# Side-chain swaps in a nanobody against a YchJ-like protein

The target is the YchJ-like middle NTF2-like domain-containing protein from a BD1-7 clade bacterium.

Target sequence: MTQSTDQIPCPCHSGQHYPACCGQYHNHSAIPQTAEALMRSRYSAYALGYQMPETCADYLLETSNTPSSERMSLIEYMKQHRWIGLVIIDTSAINADSENAMVEFCALSTPATSYNNQNTNQQLPNQQHERSQFIRRDGRWIYSNGEALKDISFERNALCWCGSGKKYKKCHAL

Starting nanobody, numbered sequentially along the chain: QVQLQESGGGLVQAGGSLRLSCAASGSILSNLAVGWYRQAPGKQREFVAISYGNVRTYAGSVKGRFTISRDNAKNTVYLQMNSLEPEDTAVYYCNVFLGFQFYWGQGTQVTVSA

The two are predicted to dock like this:
């Protein structure tokens, strides 16, 4: 059995390898203790869903109010997309409410057809910039709802959204 | 919470055309994935088309016959269906992807007679 996911940096760009980061949530050896950890784990499931569609779809269903009838739609969706970056913008620790939390993030993606094409013209990825709300129910964080926000202009001298550790201008800036 | 309502379904003869509409409450931003799926009796819901940024992707069975588009000013997504075949008979659902979760409409029935 190939262990490609056992050898990768976590897709959520925490700086840890997948098994020690989001993988522990996907295999149920741990439960996310913060809304941010839940959000990162859900993003990682989308990013790995083309490789592990059944496991990732099941994780996404169990960490939201999404009915099980959407399982195949999630699997088909994950086949069409490659999630290639994540930036956490604000986790808002301004209230001590242990039952509600907000995470603002920008996730970056490209169509699966473009991802597999080595002759691409280096077009900018699509952004999903959101302010998302999470609620704590029965000891677990779950995704509640979100607000779509406008695309971000990334600073050329800031770290790139891809998690490489390089400045944006030396990595994915056009 | 975003809500979606499909319209434009009906009965059509093979070779005909229909245009489905999906009206959304709230704003549909150009960067959201918006799509169409369908479900025939006794089958699972299947992908038809998705619009994501300036990319549009189609299931192989409908490529060349169906076109997805959107009008952000009217907060509406469309599916133009040409050269319809009996195999296209299904309930058609639109959806939007937000918060890493799908939001679905109630569906509209499309029936293609031989």
């Amino acid at each position: 059995m190939t262990q490609s996911t056992d050898q990768i940096p976590c897709p959520c760009h925490s700086g840890q390898h997948y098994p020690a980061c989001c993988g522990q949530y996907h295999n149920h050896s741990a439960i996310p203790q913060t809304a941010e950890a839940l959000m990162r784990s859900r993003y990682s499931a989308y990013a790995l869903g083309y490789q592990m569609p059944e496991t990732c779809a099941d994780y996404l269903l169990e960490t939201s109010n999404t009915p099980s009838s959407e399982r195949m739609s999630l699997i088909e969706y994950m086949k069409q997309h490659r999630w290639i970056g994540l930036v956490i913008i604000d986790t808002s620790a301004i209230n001590a409410d242990s039952e509600n939390a907000m995470v603002e993030f920008c996730a970056l993606s490209t169509p699966a057809t473009s991802y597999n094409n080595q002759n691409t013209n280096q077009q900018l990825p699509n952004q999903q910039h959101e302010r998302s709300q999470f609620i704590r129910r029965d000891g677990r964080w779950i995704y509640s709802n979100g607000e779509a926000l406008k695309d971000i202009s990334f600073e050329r001298n800031a770290l790139c959204w891809c998690g490489s550790g390089k400045k944006y201008k030396k990595c994915h800036a056009l | 919470q975003v809500q979606l309502q499909e319209s434009g379904g009906g009965l059509v003869q093979a070779g005909g055309s229909l245009r489905l509409s999906c009206a959304a409450s709230g704003s549909i931003l150009s960067n959201l994935a918006v799509g169409w799926y369908r479900q025939a009796p006794g089958k699972q819901r299947e992908f038809v088309a998705i619009s994501y940024g300036n990319v549009r992707t189609y299931a192989g069975s409908v490529k060349g016959r169906f076109t997805i588009s959107r009008d952000n000013a009217k907060n509406t997504v469309y599916l133009q269906m040409n050269s319809l075949e009996p195999e296209d008979t299904a309930v058609y659902y639109c959806n939007v992807f937000l918060g890493f979760q799908f939001y679905w409409g109630q569906g509209t029935q499309v029936t293609v007679s031989a």

All structures and binding outcomes here come from computation, not experiment.

## Design 1: G53L

What happens when a CDR2 glycine becomes leucine?

Result: G53L is predicted to be advantageous. Gly53 only grazes target Asn126, whereas leucine rests against both Asn126 and Pro111, probably helping by covering the proline's nonpolar ring. Binder Tyr52 and Thr57 gain hydrogen bonds to target Asn126 and Gln80, respectively, although CDR1 gives up some contacts. This becomes the working design.

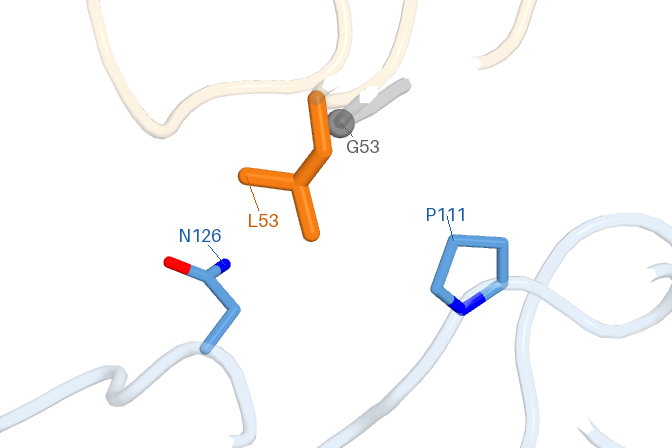
G53L beside target Pro111 and Asn126, with the old binder laid onto the new pose (old side chain gray, new orange, target residues blue). Here and below, any dashes link polar atoms that lie close in one sampled model; the text goes by what most predictions agree on, which may be fewer bonds.

## Design 2: N95R/F97W/L98Y

How does CDR3 respond to three larger side chains?

Result: The combination is predicted to be severely damaging and is dropped. In the working design, Asn95 brushes target Ser73, Phe97 meets target Tyr46 and Tyr77, and Leu98 touches target Ala148. The variant has no reliable pose. Crowding is plausible, but no single swap can be blamed.

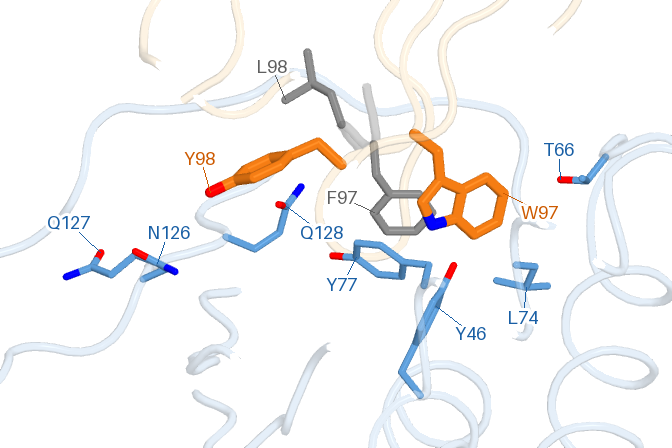
F97W and L98Y near target Tyr46, Tyr77 and Gln128.

## Design 3: Y52D/L53I/F97Y

What if CDR2 takes an aspartate and an isoleucine while Phe97 gains a hydroxyl?

Result: These swaps are predicted to be highly damaging, and none is kept. The variant cannot be placed with confidence. Aspartate removes the ring that lies against target His81, Pro111 and Asn126, isoleucine reshapes the neighboring contact, and the hydroxyl adds polarity near target Tyr46 and Tyr77. Any of these could contribute.

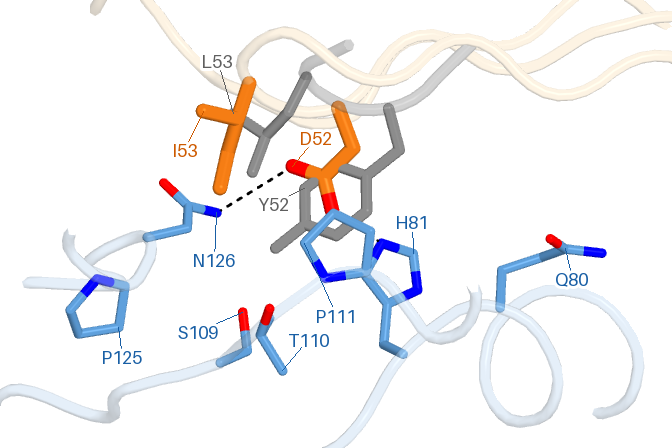
Y52D and L53I near target His81, Pro111 and Asn126.

## Design 4: Y52F

How much does the hydroxyl of binder Tyr52 matter?

Result: Removing it is predicted to be damaging. Phenylalanine still contacts target His81, Pro111 and Asn126, but cannot make tyrosine's hydrogen bonds to Ser109 and Asn126. Packing alone apparently serves a ring less well on these partly polar strands, so Tyr52 stays.

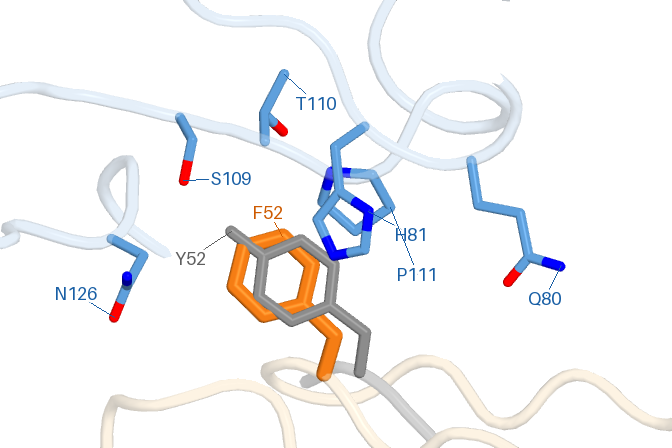
Y52F among target His81, Ser109, Pro111 and Asn126.

## Design 5: F102Y

And what about adding a hydroxyl to Phe102 in CDR3?

Result: F102Y is predicted to be strongly damaging. Phe102 nestles among target Glu70, Ser73, Leu74 and Tyr77. A hydroxyl might lack room or a partner there, though without a trustworthy pose this remains an inference. The working design keeps phenylalanine.

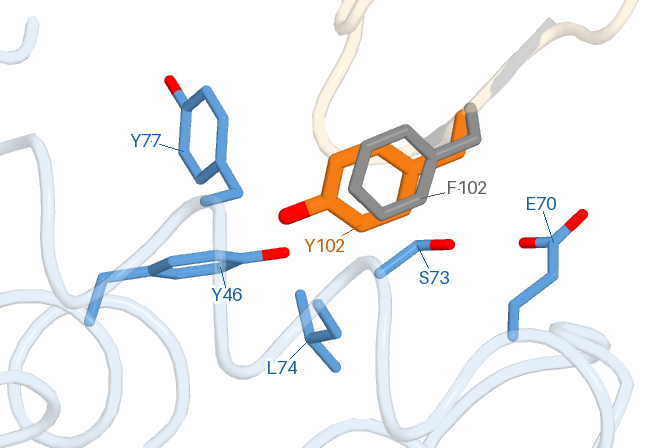
F102Y laid onto the earlier pose, beside target Glu70, Ser73, Leu74 and Tyr77.

## Design 6: F97I

Can isoleucine stand in for the ring at binder position 97?

Result: The swap is predicted to be very damaging and is discarded. No dependable pose emerges. Both side chains are hydrophobic, so the flat shape and reach of phenylalanine probably matter against the target's helical Tyr46 and Tyr77.

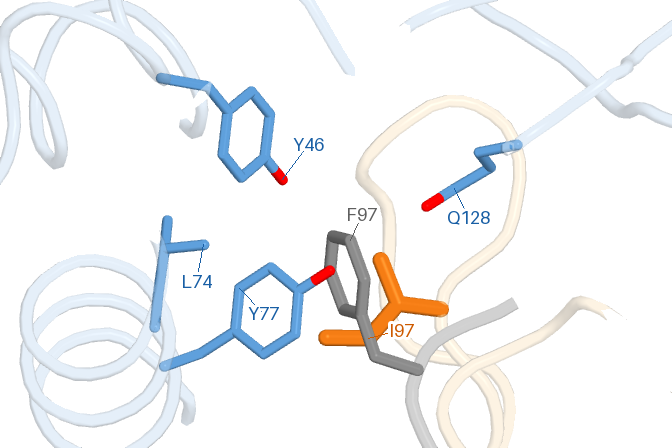
F97I near target Tyr46, Leu74 and Tyr77.

## Design 7: I50L/T57N/F100L

What follows from pairing two CDR2 swaps with leucine at CDR3 position 100?

Result: Together they are predicted to be severely damaging, leaving the working design unchanged. Ile50 and Thr57 both engage target Gln80, while Phe100 lies against target Tyr46, Trp83, Phe105 and Glu130. With both patches altered and the pose uncertain, the effects cannot be separated.

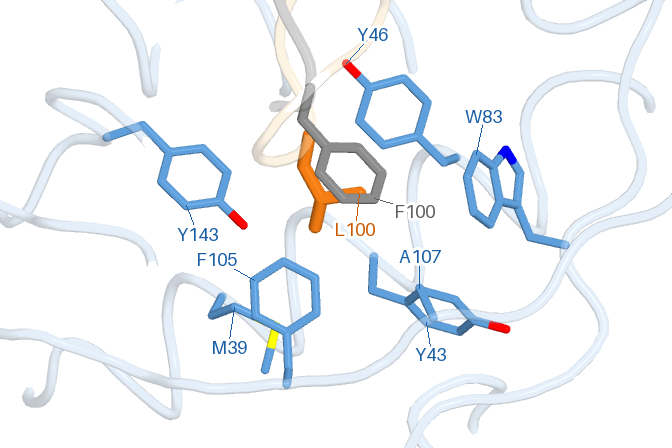
F100L near target Tyr46, Trp83 and Phe105.

## Design 8: Y52L/F97L/F102S

Suppose three binder rings become two leucines and a serine: what then?

Result: This design is predicted to be highly damaging and is set aside. It yields no credible pose. The swaps remove Tyr52 from the target's strands and both rings beside target Tyr77, so lost packing and hydrogen bonds are likely causes, in unknown shares.

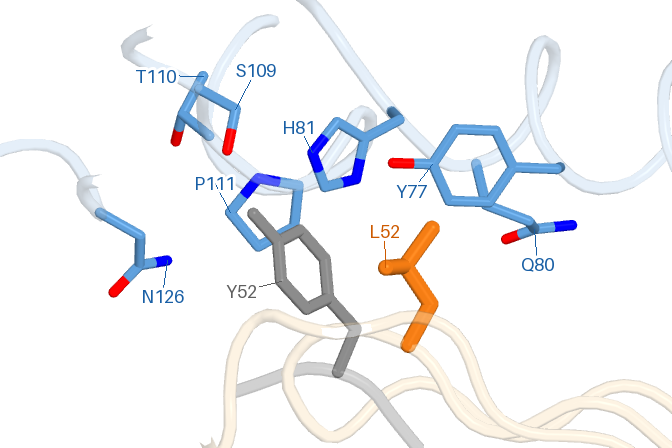
Y52L near target His81, Ser109, Pro111 and Asn126.

## Design 9: I50F

How does a ring fare at position 50 in CDR2?

Result: I50F is predicted to be damaging, so isoleucine remains. Ile50 leans on Gln80 in a target helix. Phenylalanine may be too bulky there, but its placement is too uncertain to tell.

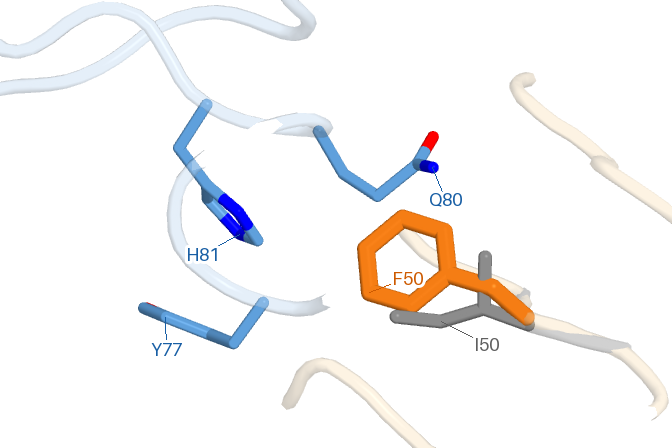
I50F laid onto the earlier pose, near target Tyr77, Gln80 and His81.

## Design 10: I50V

What about a smaller side chain at the same position?

Result: Valine is predicted to be strongly damaging and is not adopted. It keeps isoleucine's branching but is a carbon shorter, and may fall short of target Gln80. There is no reliable pose to explain so large an effect.

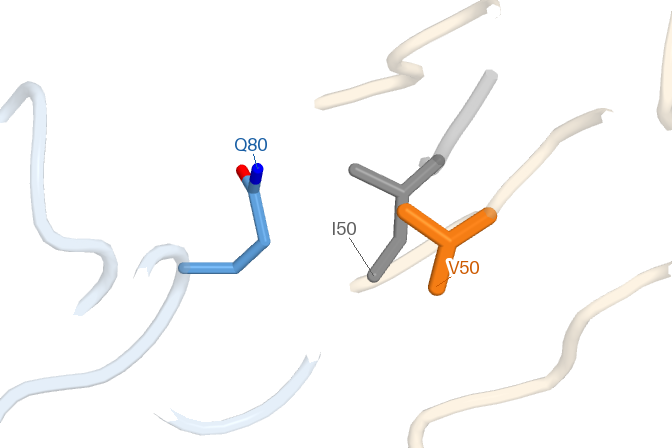
I50V beside target Gln80.

## Design 11: Y52V

What does valine do in place of binder Tyr52?

Result: Y52V is predicted to be tolerated, with essentially no change. The pose shifts, and valine meets target Glu76, Tyr77 and Gln80 on the helix instead of tyrosine's partners on the strands. Framework Tyr37 gains a hydrogen bond to target Ser73, and framework Phe47 moves from target Glu76 to Met72. This rearrangement may offset the lost bonds, but with no gain, the working design retains Tyr52.

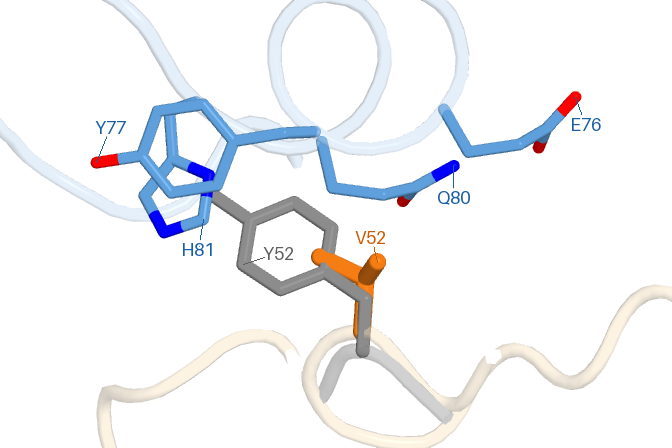
Y52V near target Glu76, Tyr77 and Gln80, with the old binder laid onto the new pose.

## Design 12: N31R

What does a long, positive side chain bring to CDR1?

Result: Arginine is predicted to be tolerated, leaving the design about level. Asn31 only skims target Asn126 and Asp151, while Arg31 hydrogen-bonds to Asn126. Binder Val55, Thr57 and Leu98 lose packing contacts, which may cancel the benefit. Asn31 stays.

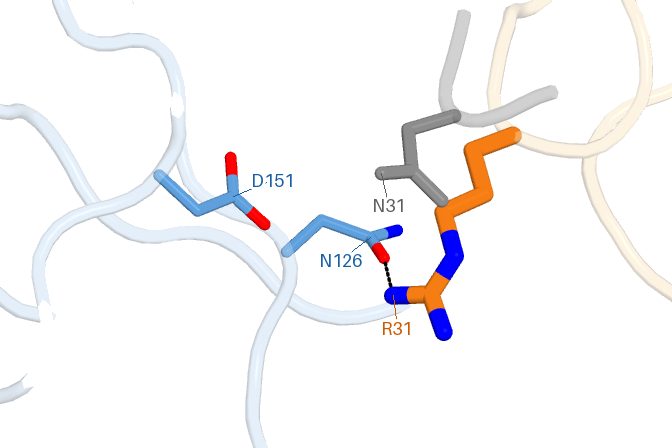
N31R near target Asn126 and Asp151.

## Design 13: I50L

Taken alone, is leucine interchangeable with binder Ile50?

Result: I50L is predicted to be severely damaging, and no convincing pose is found. Leucine has the same size but branches differently, suggesting that the fit against target Gln80 depends on exact shape. That reading also suits the valine and phenylalanine outcomes. Ile50 is retained.

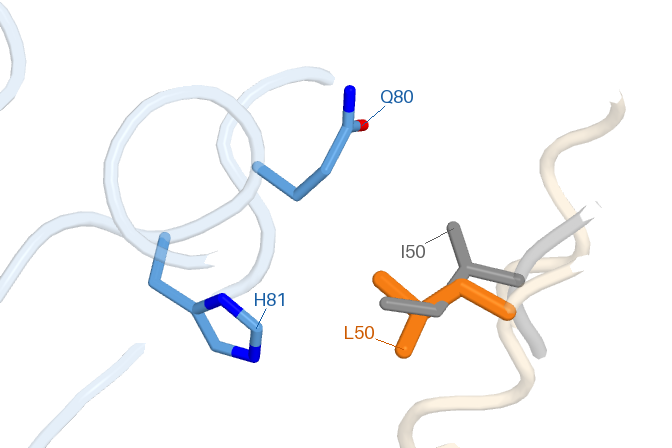
I50L beside target Gln80 and His81.

## Design 14: N95R/L98V/F100V

How does CDR3 fare with an arginine and two valines?

Result: The trio is predicted to be very damaging and is not carried forward. The valines shorten side chains that reach target Ala148 and the aromatic patch around target Trp83, while arginine adds bulk and charge near target Ser73. The pose is unresolved, as is the cause.

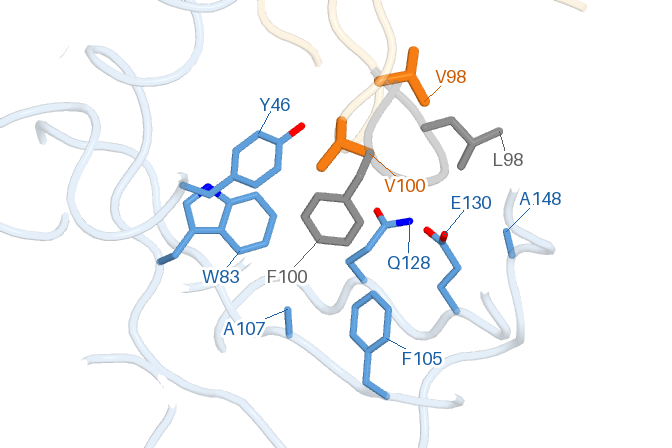
L98V and F100V near target Tyr46, Trp83, Phe105 and Ala148.

## Design 15: F100N

What happens when binder Phe100 becomes a small, polar asparagine?

Result: F100N is predicted to be highly advantageous and enters the working design. Phenylalanine contacts target Tyr46, Trp83, Phe105 and Glu130, hydrogen-bonding to Tyr46 through its backbone. Asparagine instead hydrogen-bonds to target Arg42, Tyr46 and Thr66 and rests against Tyr143.

An amide can both donate and accept hydrogen bonds, which probably suits these polar partners. The gain comes even though binder Gly99 loses its backbone bond to target Glu130 and binder Phe102 loses contact with target Tyr77.

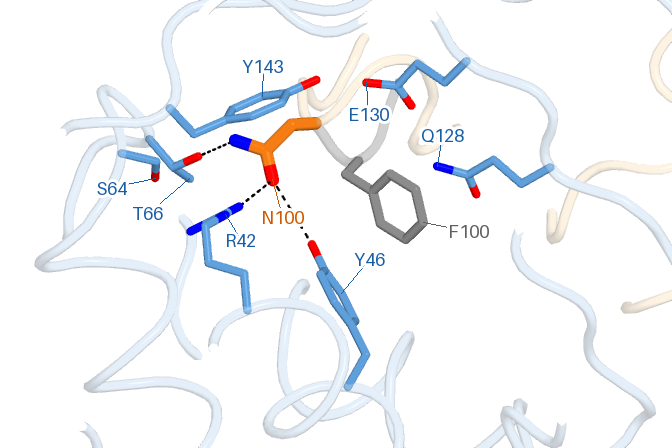
F100N among target Arg42, Tyr46, Thr66 and Tyr143.

## Design 16: A33T/N54D/G99T

What comes of one polar swap in each CDR?

Result: The set is predicted to be advantageous, and all three swaps are kept. In CDR1, Thr33 preserves alanine's contact with target Tyr77 and adds packing and a hydrogen bond to His81. In CDR2, Asp54 only grazes target Pro111, much as asparagine does.

In CDR3, Thr99 keeps glycine's backbone bond to target Tyr143 and now lies against Glu130, Gly146, Glu147 and Ala148. Binder Phe102 also regains target Tyr77. The threonines plausibly fill small gaps, but no swap is tested alone, so the credit belongs to the set.

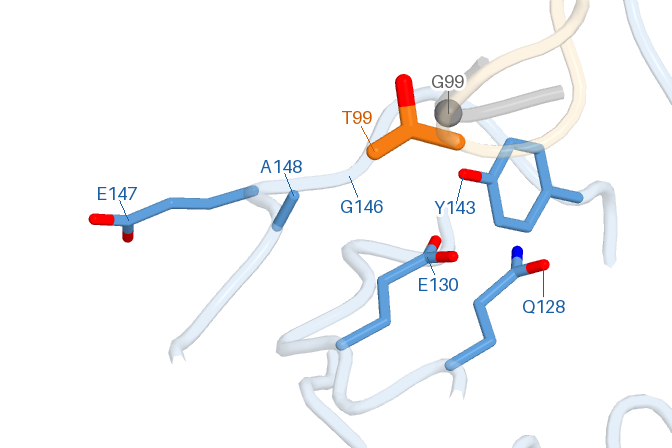
G99T beside target Glu130, Tyr143, Gly146, Glu147 and Ala148.

## What this target wants from a binder

The best design overall carries A33T/G53L/N54D/G99T/F100N and is predicted to bind far better than the starting nanobody.

Final sequence: QVQLQESGGGLVQAGGSLRLSCAASGSILSNLTVGWYRQAPGKQREFVAISYLDVRTYAGSVKGRFTISRDNAKNTVYLQMNSLEPEDTAVYYCNVFLTNQFYWGQGTQVTVSA

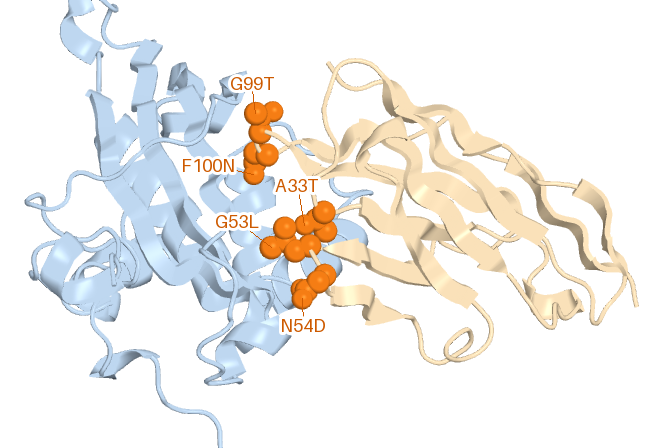
The whole final complex, with the target pale blue, the binder pale orange and side chains that differ from the start as orange spheres.

Against the target's helices, the predictions favor precisely shaped hydrophobic side chains: phenylalanine at binder positions 97 and 102 beside target Leu74 and Tyr77, and isoleucine at 50 against target Gln80. Binder Thr57 and framework Tyr37, Phe47 and Trp104 also contact this face, though their individual contributions are untested.

On the target's strands, they favor binder Leu53 over Pro111, and binder Tyr52 hydrogen-bonded to Ser109 and Asn126, although valine at 52 is tolerated in a shifted pose. Threonines at 33 and 99 are favored as a group with Asp54. The largest predicted gain comes from asparagine at 100, within hydrogen-bonding reach of target Arg42 and Tyr46, which shows that even a ring with aromatic neighbors can be worth exchanging for a polar group.

The predictions argue against resizing or rebranching Ile50, replacing Phe97 with isoleucine, adding a hydroxyl to Phe102, or removing only the hydroxyl from Tyr52. At these positions, swaps that look conservative carry a clear predicted cost.